Editing a minibinder against a DUF1651 protein

The starting design is an 83-residue minibinder that lays a strand along its target, a DUF1651 domain-containing protein from Synechococcales, and rests two helices against a neighboring stretch. All structures and changes in binding described here are predictions, not measurements.

Target sequence: MATQWWVRPRFDGGCDYVRLRLDGSPAADPAGNVEWIEGSHLPPQMPLLKKRLWFSAELAQRRQLQLQASGFEPSQPVF

Starting binder: QAEFEIYTPKGRLVLDEDGEPVLEIPNRSEILLENLRPIFKIYRKDPKKGRKLLEDYLERVKRELDPEDVERARAIAEEELSQ

A model of the two together, with the target as the first chain:
């Protein structure tokens, strides 16, 4: 999978989002090849980008479990 | 010394509490400019609409990001729009 989304609803009707981009390369990069983007989206405003991090594939898997524990669910893109 | 740091072209590689490498992006101004760039494009076509969008977005930054990011976003906007 090249891109994955995690979304958690907010009380104001918007959401928190995390988007991961897997570069699709079979070769592991020790410096991290998973782009991890965090933000929030509150329509009709434009999305807010908060953080961009790069993780190893192993760390990204563990962080996704933490997202799920925090109430995030897999989602279609929200913008 | 318990911390391990490596600088890369994308940013600074550090170890978290679990000993896992995390690439930190050091340039907060670039993140904020990425948020602001679409608003600046609208402002150039329609300054009244663009100003309203900018004001709304800065209030959101104030609520959701650190105080230092708010000051950076204001400075970026003031410099871009001070013509």
């Amino acid at each position: 999978m090249a891109t994955q989304w995690w979304v958690r609803p907010r009380f104001d009707g918007g959401c928190d989002y995390v988007r991961l981009r897997l570069d699709g390369s079979p070769a592991a990069d020790p410096a991290g090849n998973v782009e991890w983007i965090e933000g929030s989206h509150l329509p009709p405003q434009m999305p807010l980008l908060k953080k961009r991090l790069w993780f190893s594939a192993e760390l990204a898997q563990r962080r996704q479990l933490q997202l799920q524990a925090s109430g995030f669910e897999p989602s279609q893109p929200v913008f | 010394q318990a911390e391990f740091e490596i600088y890369t072209p994308k940013g600074r590689l550090v170890l978290d509490e679990d000993g896992e490498p995390v690439l930190e992006i050091p340039n907060r101004s670039e993140i904020l400019l990425e948020n602001l760039r679409p608003i600046f494009k609208i402002y150039r076509k329609d300054p009244k609409k663009g100003r309203k969008l900018l004001e709304d977005y800065l209030e959101r930054v104030k609520r959701e990001l650190d105080p230092e990011d708010v000051e950076r976003a204001r400075a970026i906007a003031e410099e871009e729009l001070s013509q």

The binder's third strand pairs with target Trp54, while its helices cover target Met46, Leu48, Leu49 and Lys50. Residues belong to the binder unless marked as the target's. Each step edits the baseline, the best design so far.

What happens when p.Asp16Glu, p.Glu34Arg, p.Asn35Gly and p.Arg60Ile arrive together? Asp16 and Glu34 form salt bridges with target Arg63 and Arg52, respectively. Asn35 hydrogen-bonds to the backbone of target Leu49, and Arg60 to target Ser40, Gln45 and Met46. Predicted affinity falls sharply, and no reliable binding arrangement emerges. Isoleucine cannot replace arginine's hydrogen bonds, but the blame cannot be assigned to one edit.

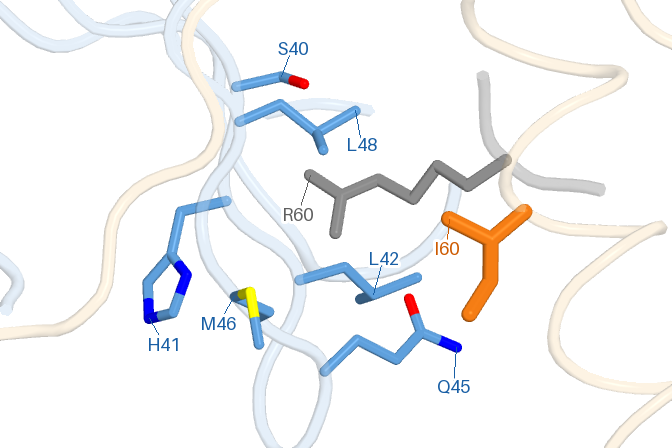
The p.Arg60Ile edit near target Ser40, Gln45 and Met46, with the old side chain gray, the new one orange and target residues blue. Dashes in these pictures mark polar contacts in a single prediction; only those that persist from model to model count as bonds in the text.

How much does side-chain length matter in p.Glu64Asp? On the second helix, Glu64 forms salt bridges with target Arg10 and Lys50 and hydrogen-bonds to target Ser40. The predicted effect is strongly negative, leaving the binder's placement uncertain. Aspartate keeps the charge but is one carbon shorter, so it probably cannot reach the same partners.

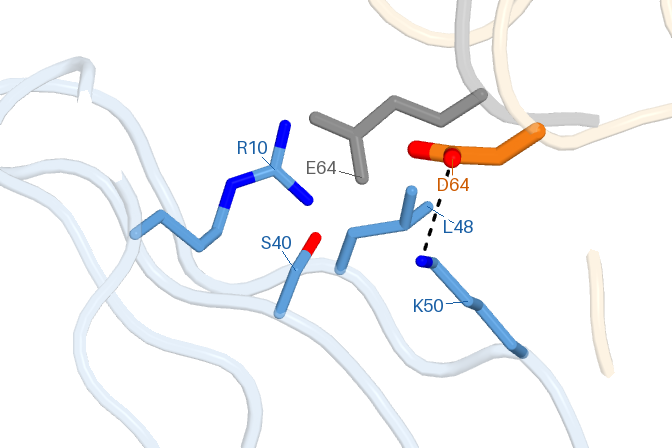
The p.Glu64Asp edit beside target Arg10, Ser40 and Lys50.

What does removing a loop charge with p.Glu20Asn do? Glu20 rests on target Leu59 and forms a salt bridge with target Arg62. Predicted binding is essentially unchanged, and the baseline stays. Asparagine keeps the leucine contact and hydrogen-bonds to the arginine, apparently an adequate substitute.

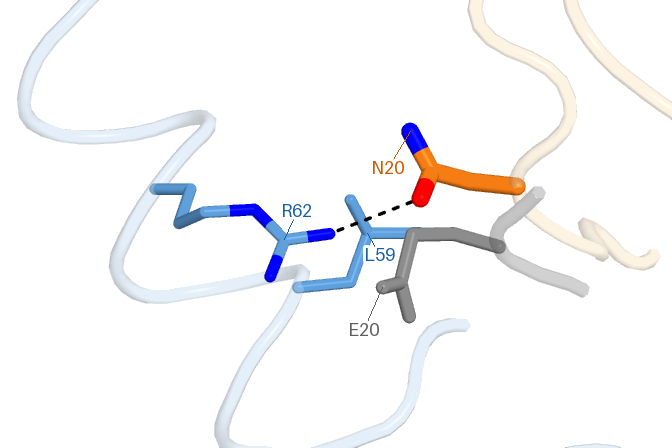
The p.Glu20Asn edit beside target Leu59 and Arg62.

How do the helices respond to p.Asn35Glu, p.Tyr57Arg and p.Arg60Glu? Asn35 holds target Leu49, Tyr57 lies against target Met46 and Leu48, and Arg60 supplies its hydrogen-bond network. The variant ranks far lower, with no dependable docking. Backbone carbonyls need hydrogen-bond donors, which glutamate lacks, so the edits at 35 and 60 are plausible causes.

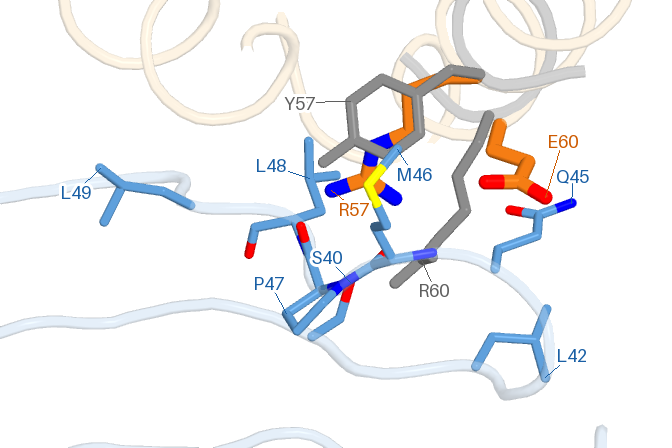
The p.Arg60Glu and p.Tyr57Arg edits near target Met46 and Leu48, with the variant laid onto the earlier pose.

What follows from p.Val22Ala, p.Leu23Phe, p.Val61Tyr and p.Glu64Gln? On the strand, Val22 touches target Phe55 and Leu23 pairs with target Trp54. Val61 only grazes target Leu48, beside the salt bridges of Glu64. The set is predicted to diminish binding greatly, and no trustworthy complex forms. Lost charge at 64 or crowding at 61 could contribute.

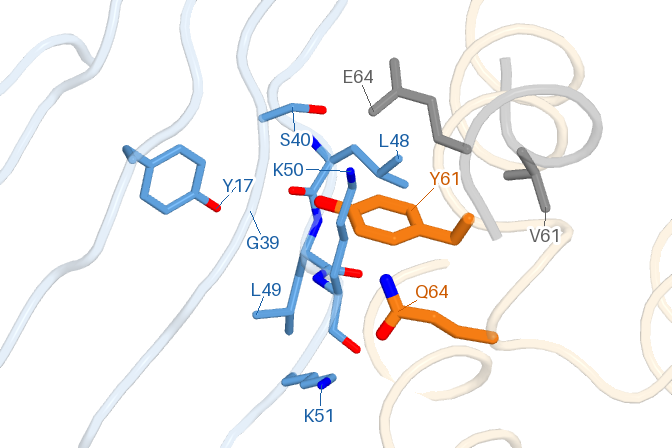
The p.Glu64Gln and p.Val61Tyr edits near target Ser40, Leu48 and Lys50, with the variant laid onto the earlier pose.

What if p.Glu34Tyr and p.Glu64Lys replace two helix acids? Glu34 meets target Leu49 and Arg52, and Glu64 sits by target Arg10 and Lys50. The result is far inferior by the score, again without a credible placement. Both edits remove acids facing a positive surface, and lysine may add repulsion.

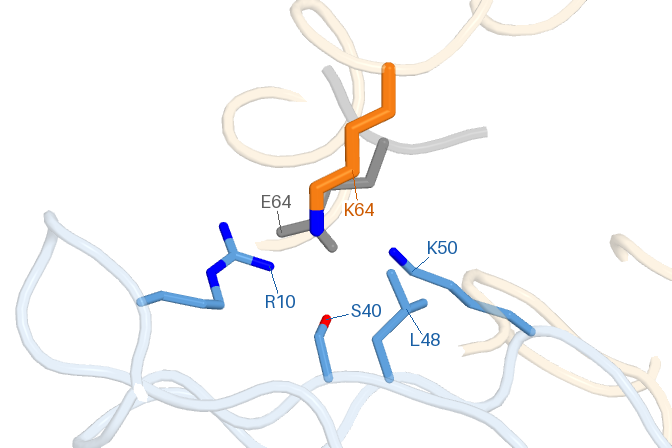
The p.Glu64Lys edit near target Arg10 and Lys50, with the variant laid onto the earlier pose.

How does p.Ile25Glu fare on the third strand? Ile25 lies against target Trp54. Predicted affinity rises, making this the baseline. Glu25 rests against target Arg52 and pairs with it backbone to backbone, so the gain may come from a better-seated strand.

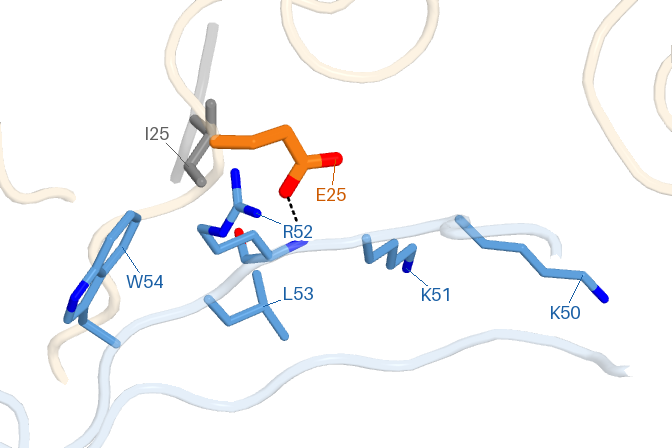
The p.Ile25Glu edit beside target Arg52 and Trp54.

What comes of p.Pro9Ala, p.Lys10Glu, p.Ile31Tyr and p.Lys49Ala? Pro9 and Lys49 make no lasting target contact. Lys10 now forms a salt bridge with target Asp23 and hydrogen-bonds to target Ser25 and Gly32, while Ile31 touches target Leu49 and Arg52. The predicted effect is heavily negative, and the docking becomes unreliable. Charge reversal at 10 or bulk at 31 may be responsible.

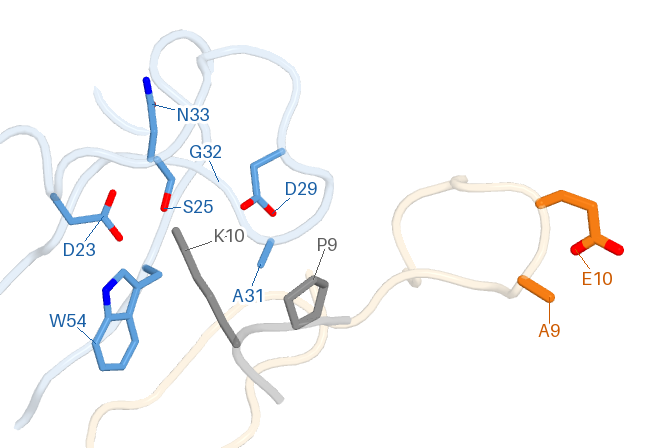
The p.Lys10Glu and p.Pro9Ala edits near target Asp23, Ser25 and Gly32, with the variant laid onto the earlier pose.

What does shortening the strand's new acid with p.Glu25Asp do? Glu25 pairs with and leans on target Arg52. The variant ranks lower. Asp25 keeps the backbone bond and gains a salt bridge to that arginine, but the packing there is lost, as is that of Glu34 on target Leu49. The salt bridge apparently does not repay those losses.

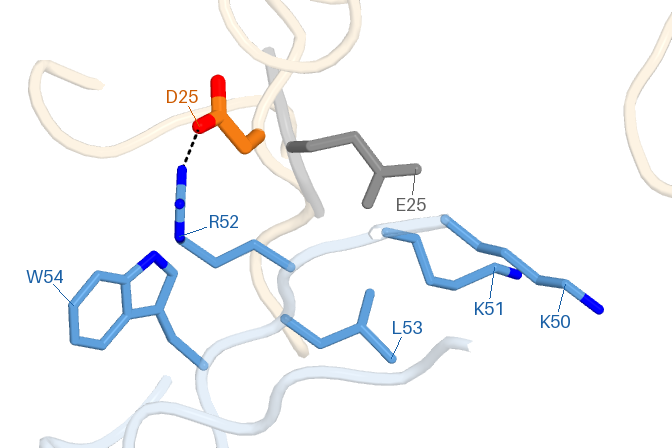
The p.Glu25Asp edit beside target Arg52.

How does the sheet take p.Val14Ile, p.Leu23Gly and p.Pro26Ala? Of the old residues, only Leu23 steadily engages the target, at its Trp54. Together the edits are predicted to boost binding, and they enter the baseline. Ile14 touches target Phe55, while Gly23, Ala26 and Val22 make backbone bonds with target Ala31, Arg52 and Ser56, respectively. Lys10 loses its partners. The strand seems to pair in a new register, perhaps helped by alanine's backbone NH, which proline lacks.

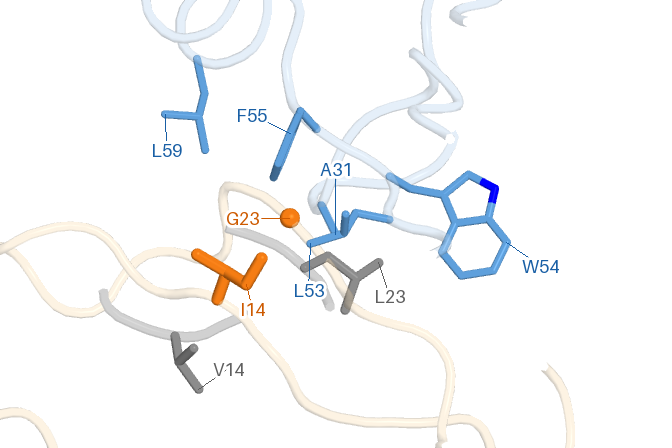
The p.Leu23Gly and p.Val14Ile edits near target Ala31, Trp54 and Phe55, with the old binder laid onto the new pose.

Where do p.Ala2Asn, p.Ile6Val, p.Val22Ile and p.Glu24His lead? Ala2 and Ile6 have no regular target partner. Val22 contacts target Ser56 and Leu59, and Glu24 pairs with target Trp54 while lying near the like charge of target Asp29. The variant is superior by the score and becomes the baseline. Ile22 keeps valine's contacts, His24 hydrogen-bonds to that aspartate and packs on the tryptophan, and Glu3 gains salt bridges with target Arg62 and Arg63. Relieved repulsion is a likely contributor, though no edit is tested alone.

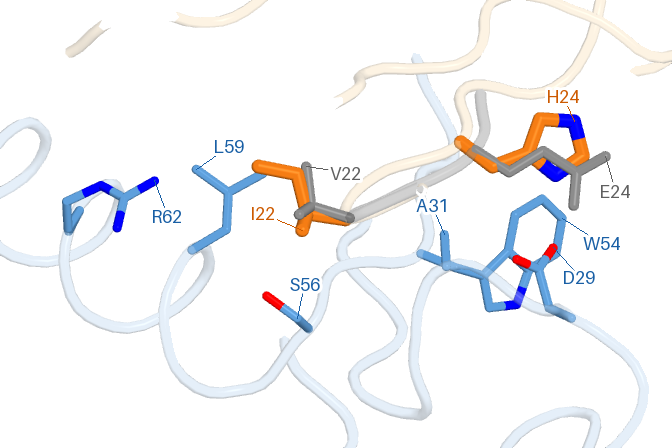
The p.Val22Ile and p.Glu24His edits near target Asp29, Trp54 and Leu59.

What about p.Ile14Pro, p.Ile22Val, p.His24Arg and p.Ile31Leu? Ile14 and Ile22 now both touch target Leu59, His24 engages target Asp29 and Trp54, and Ile31 spans target Leu49 through Arg52. Predicted affinity falls. Arg24 forms a salt bridge with the aspartate, but the binder shifts, positions 14 and 22 disengage, and Glu3 loses its bridges. Those losses probably outweigh the new charge pair.

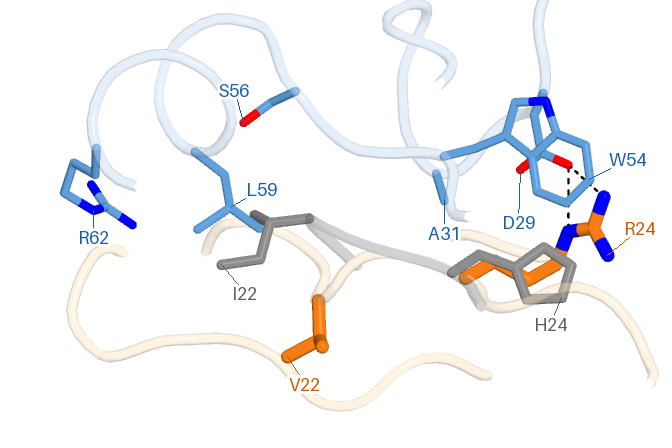
The p.His24Arg and p.Ile22Val edits near target Asp29, Trp54 and Leu59.

How do p.Pro21Arg, p.Ile31Leu and p.Glu64Lys combine? Pro21 touches target Ala31, Ile31 covers target Leu49 through Arg52, and Glu64 bridges target Arg10 and Lys50. The predicted effect is negative. Arg21 gains a salt bridge with target Asp29, but Leu31 loses target Arg52, and Lys64 sits near the like charge of target Lys50. The complex survives lysine this time, though losing the acid's bridges likely still costs.

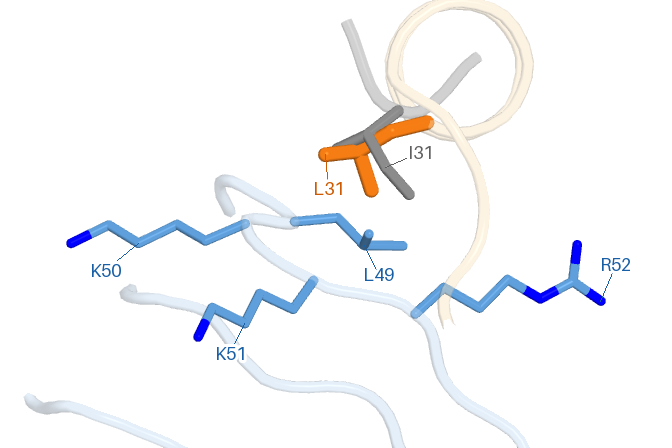
The p.Ile31Leu edit beside target Leu49, Lys50, Lys51 and Arg52.

What is the effect of p.Ile14Ala with p.Leu65Ile? Ile14 rests on target Leu59, and the loop residue Leu65 on target Lys50. The pair ranks much lower. Ile65 adds contact with target Leu48, but Ala14 no longer reaches the target, Glu3 loses its bridges, and Arg60 nears the like charge of target Arg10. Lost hydrophobic support at 14 is one possible cause.

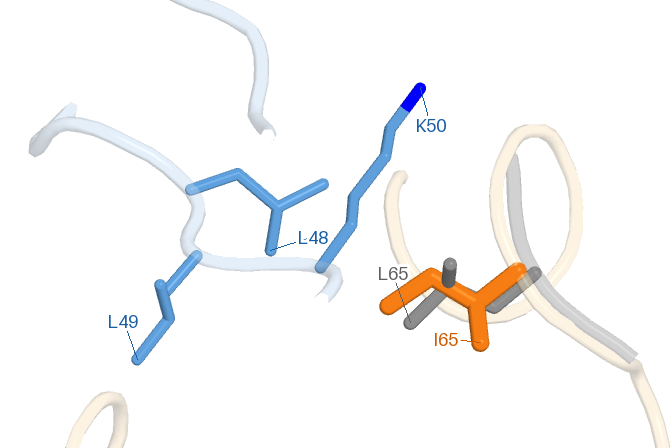
The p.Leu65Ile edit beside target Leu48 and Lys50.

What do p.Pro21Ile and p.Ile31Val bring? Pro21 meets target Ala31 from a loop, and Ile31 meets target Leu49 through Arg52 from the first helix. Predicted affinity rises, and both join the baseline. Ile21 keeps proline's contact and Val31 retains only target Leu49 and Lys50, while Ile22 and Ala26 gain packing on target Ser56 and Arg52, respectively. The strand may settle closer, although the contacts do not fully explain the gain.

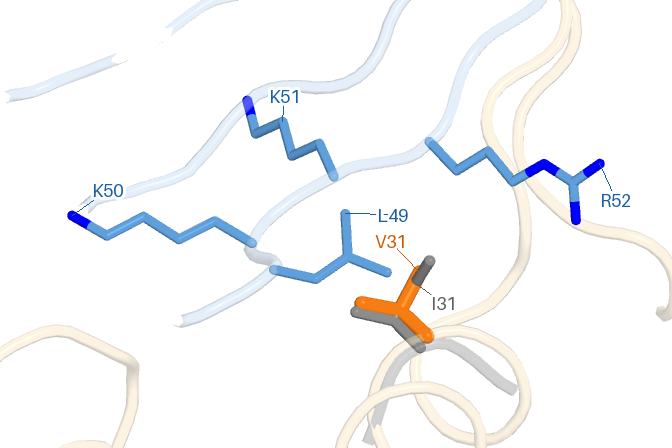
The p.Ile31Val edit beside target Leu49, Lys50, Lys51 and Arg52.

How does the interface handle p.Ile22Asn, p.Arg28Tyr and p.Arg60Gln? Ile22 contacts target Ser56 and Leu59, Arg28 hydrogen-bonds to the backbone of target Lys50, and Arg60 bonds to target Ser40, Gln45 and Met46. The edits are predicted to diminish binding severely. Asn22 adds a hydrogen bond to target Ser56, but Tyr28 disengages and Gln60 keeps only the methionine bond from the old network. The arginines' long, donor-rich side chains seem hard to replace.

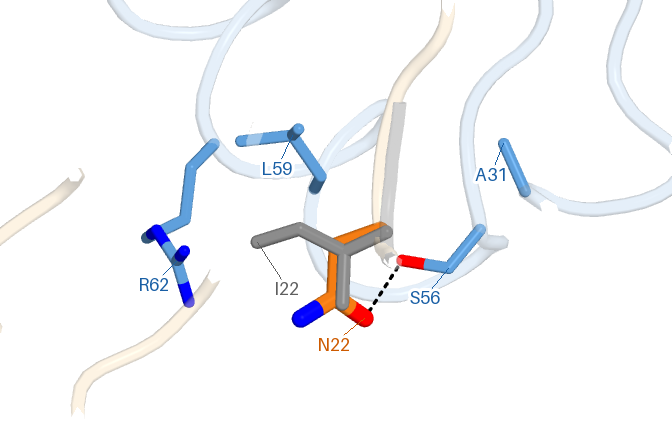
The p.Ile22Asn edit beside target Ser56 and Leu59.

What results from p.Arg12Glu, p.Ile14Pro, p.Ile22Val and p.Glu34Phe? Arg12 brushes target Leu53, Ile14 and Ile22 share target Leu59, and Glu34 lies on target Leu49. The variant is markedly inferior by the score. Glu12 makes no steady contact, Pro14 touches target Phe55 instead, Val22 loses its packing on target Ser56, and Phe34 keeps glutamate's contact. Glu3 and Ile21 both lose their partners. Proline may distort the second strand, but its effect is not isolated.

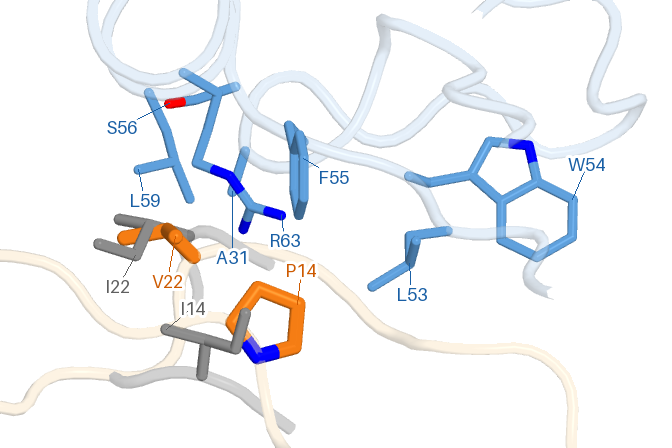
The p.Ile22Val and p.Ile14Pro edits near target Phe55, Ser56 and Leu59.

The best design is the baseline reached with p.Pro21Ile and p.Ile31Val. It also carries p.Ala2Asn, p.Ile6Val, p.Val14Ile, p.Val22Ile, p.Leu23Gly, p.Glu24His, p.Ile25Glu and p.Pro26Ala. It ranks far higher than the start, and its interface is confidently predicted.

Final binder: QNEFEVYTPKGRLILDEDGEIIGHEANRSEVLLENLRPIFKIYRKDPKKGRKLLEDYLERVKRELDPEDVERARAIAEEELSQ

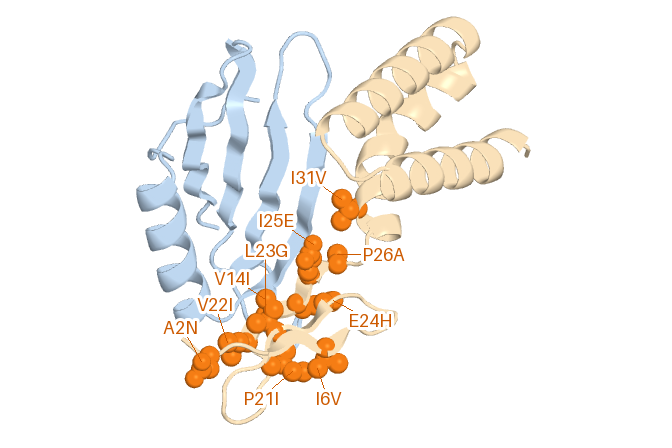
The whole final complex, with the target pale blue, the binder pale orange and side chains that differ from the start as orange spheres.

The predictions favor a binder strand whose positions 22, 24 and 26 pair with the backbone of target Ser56, Trp54 and Arg52. The preferred side chains are isoleucines at 14 and 22 against target Leu59, histidine at 24 beside target Asp29, glutamate at 25, alanine at 26 and an acid at 3 facing target Arg62 and Arg63. On the helices, they favor a compact hydrophobic residue at 31, hydrogen-bond donors at 28, 35 and 60, nonpolar cover for target Met46 and Leu48, and a full-length glutamate at 64. Many of these preferences rest on combined edits. The predictions argue against shortening the acids at 25 or 64, replacing Arg60, putting alanine or proline at 14, or trading established packing for a new salt bridge.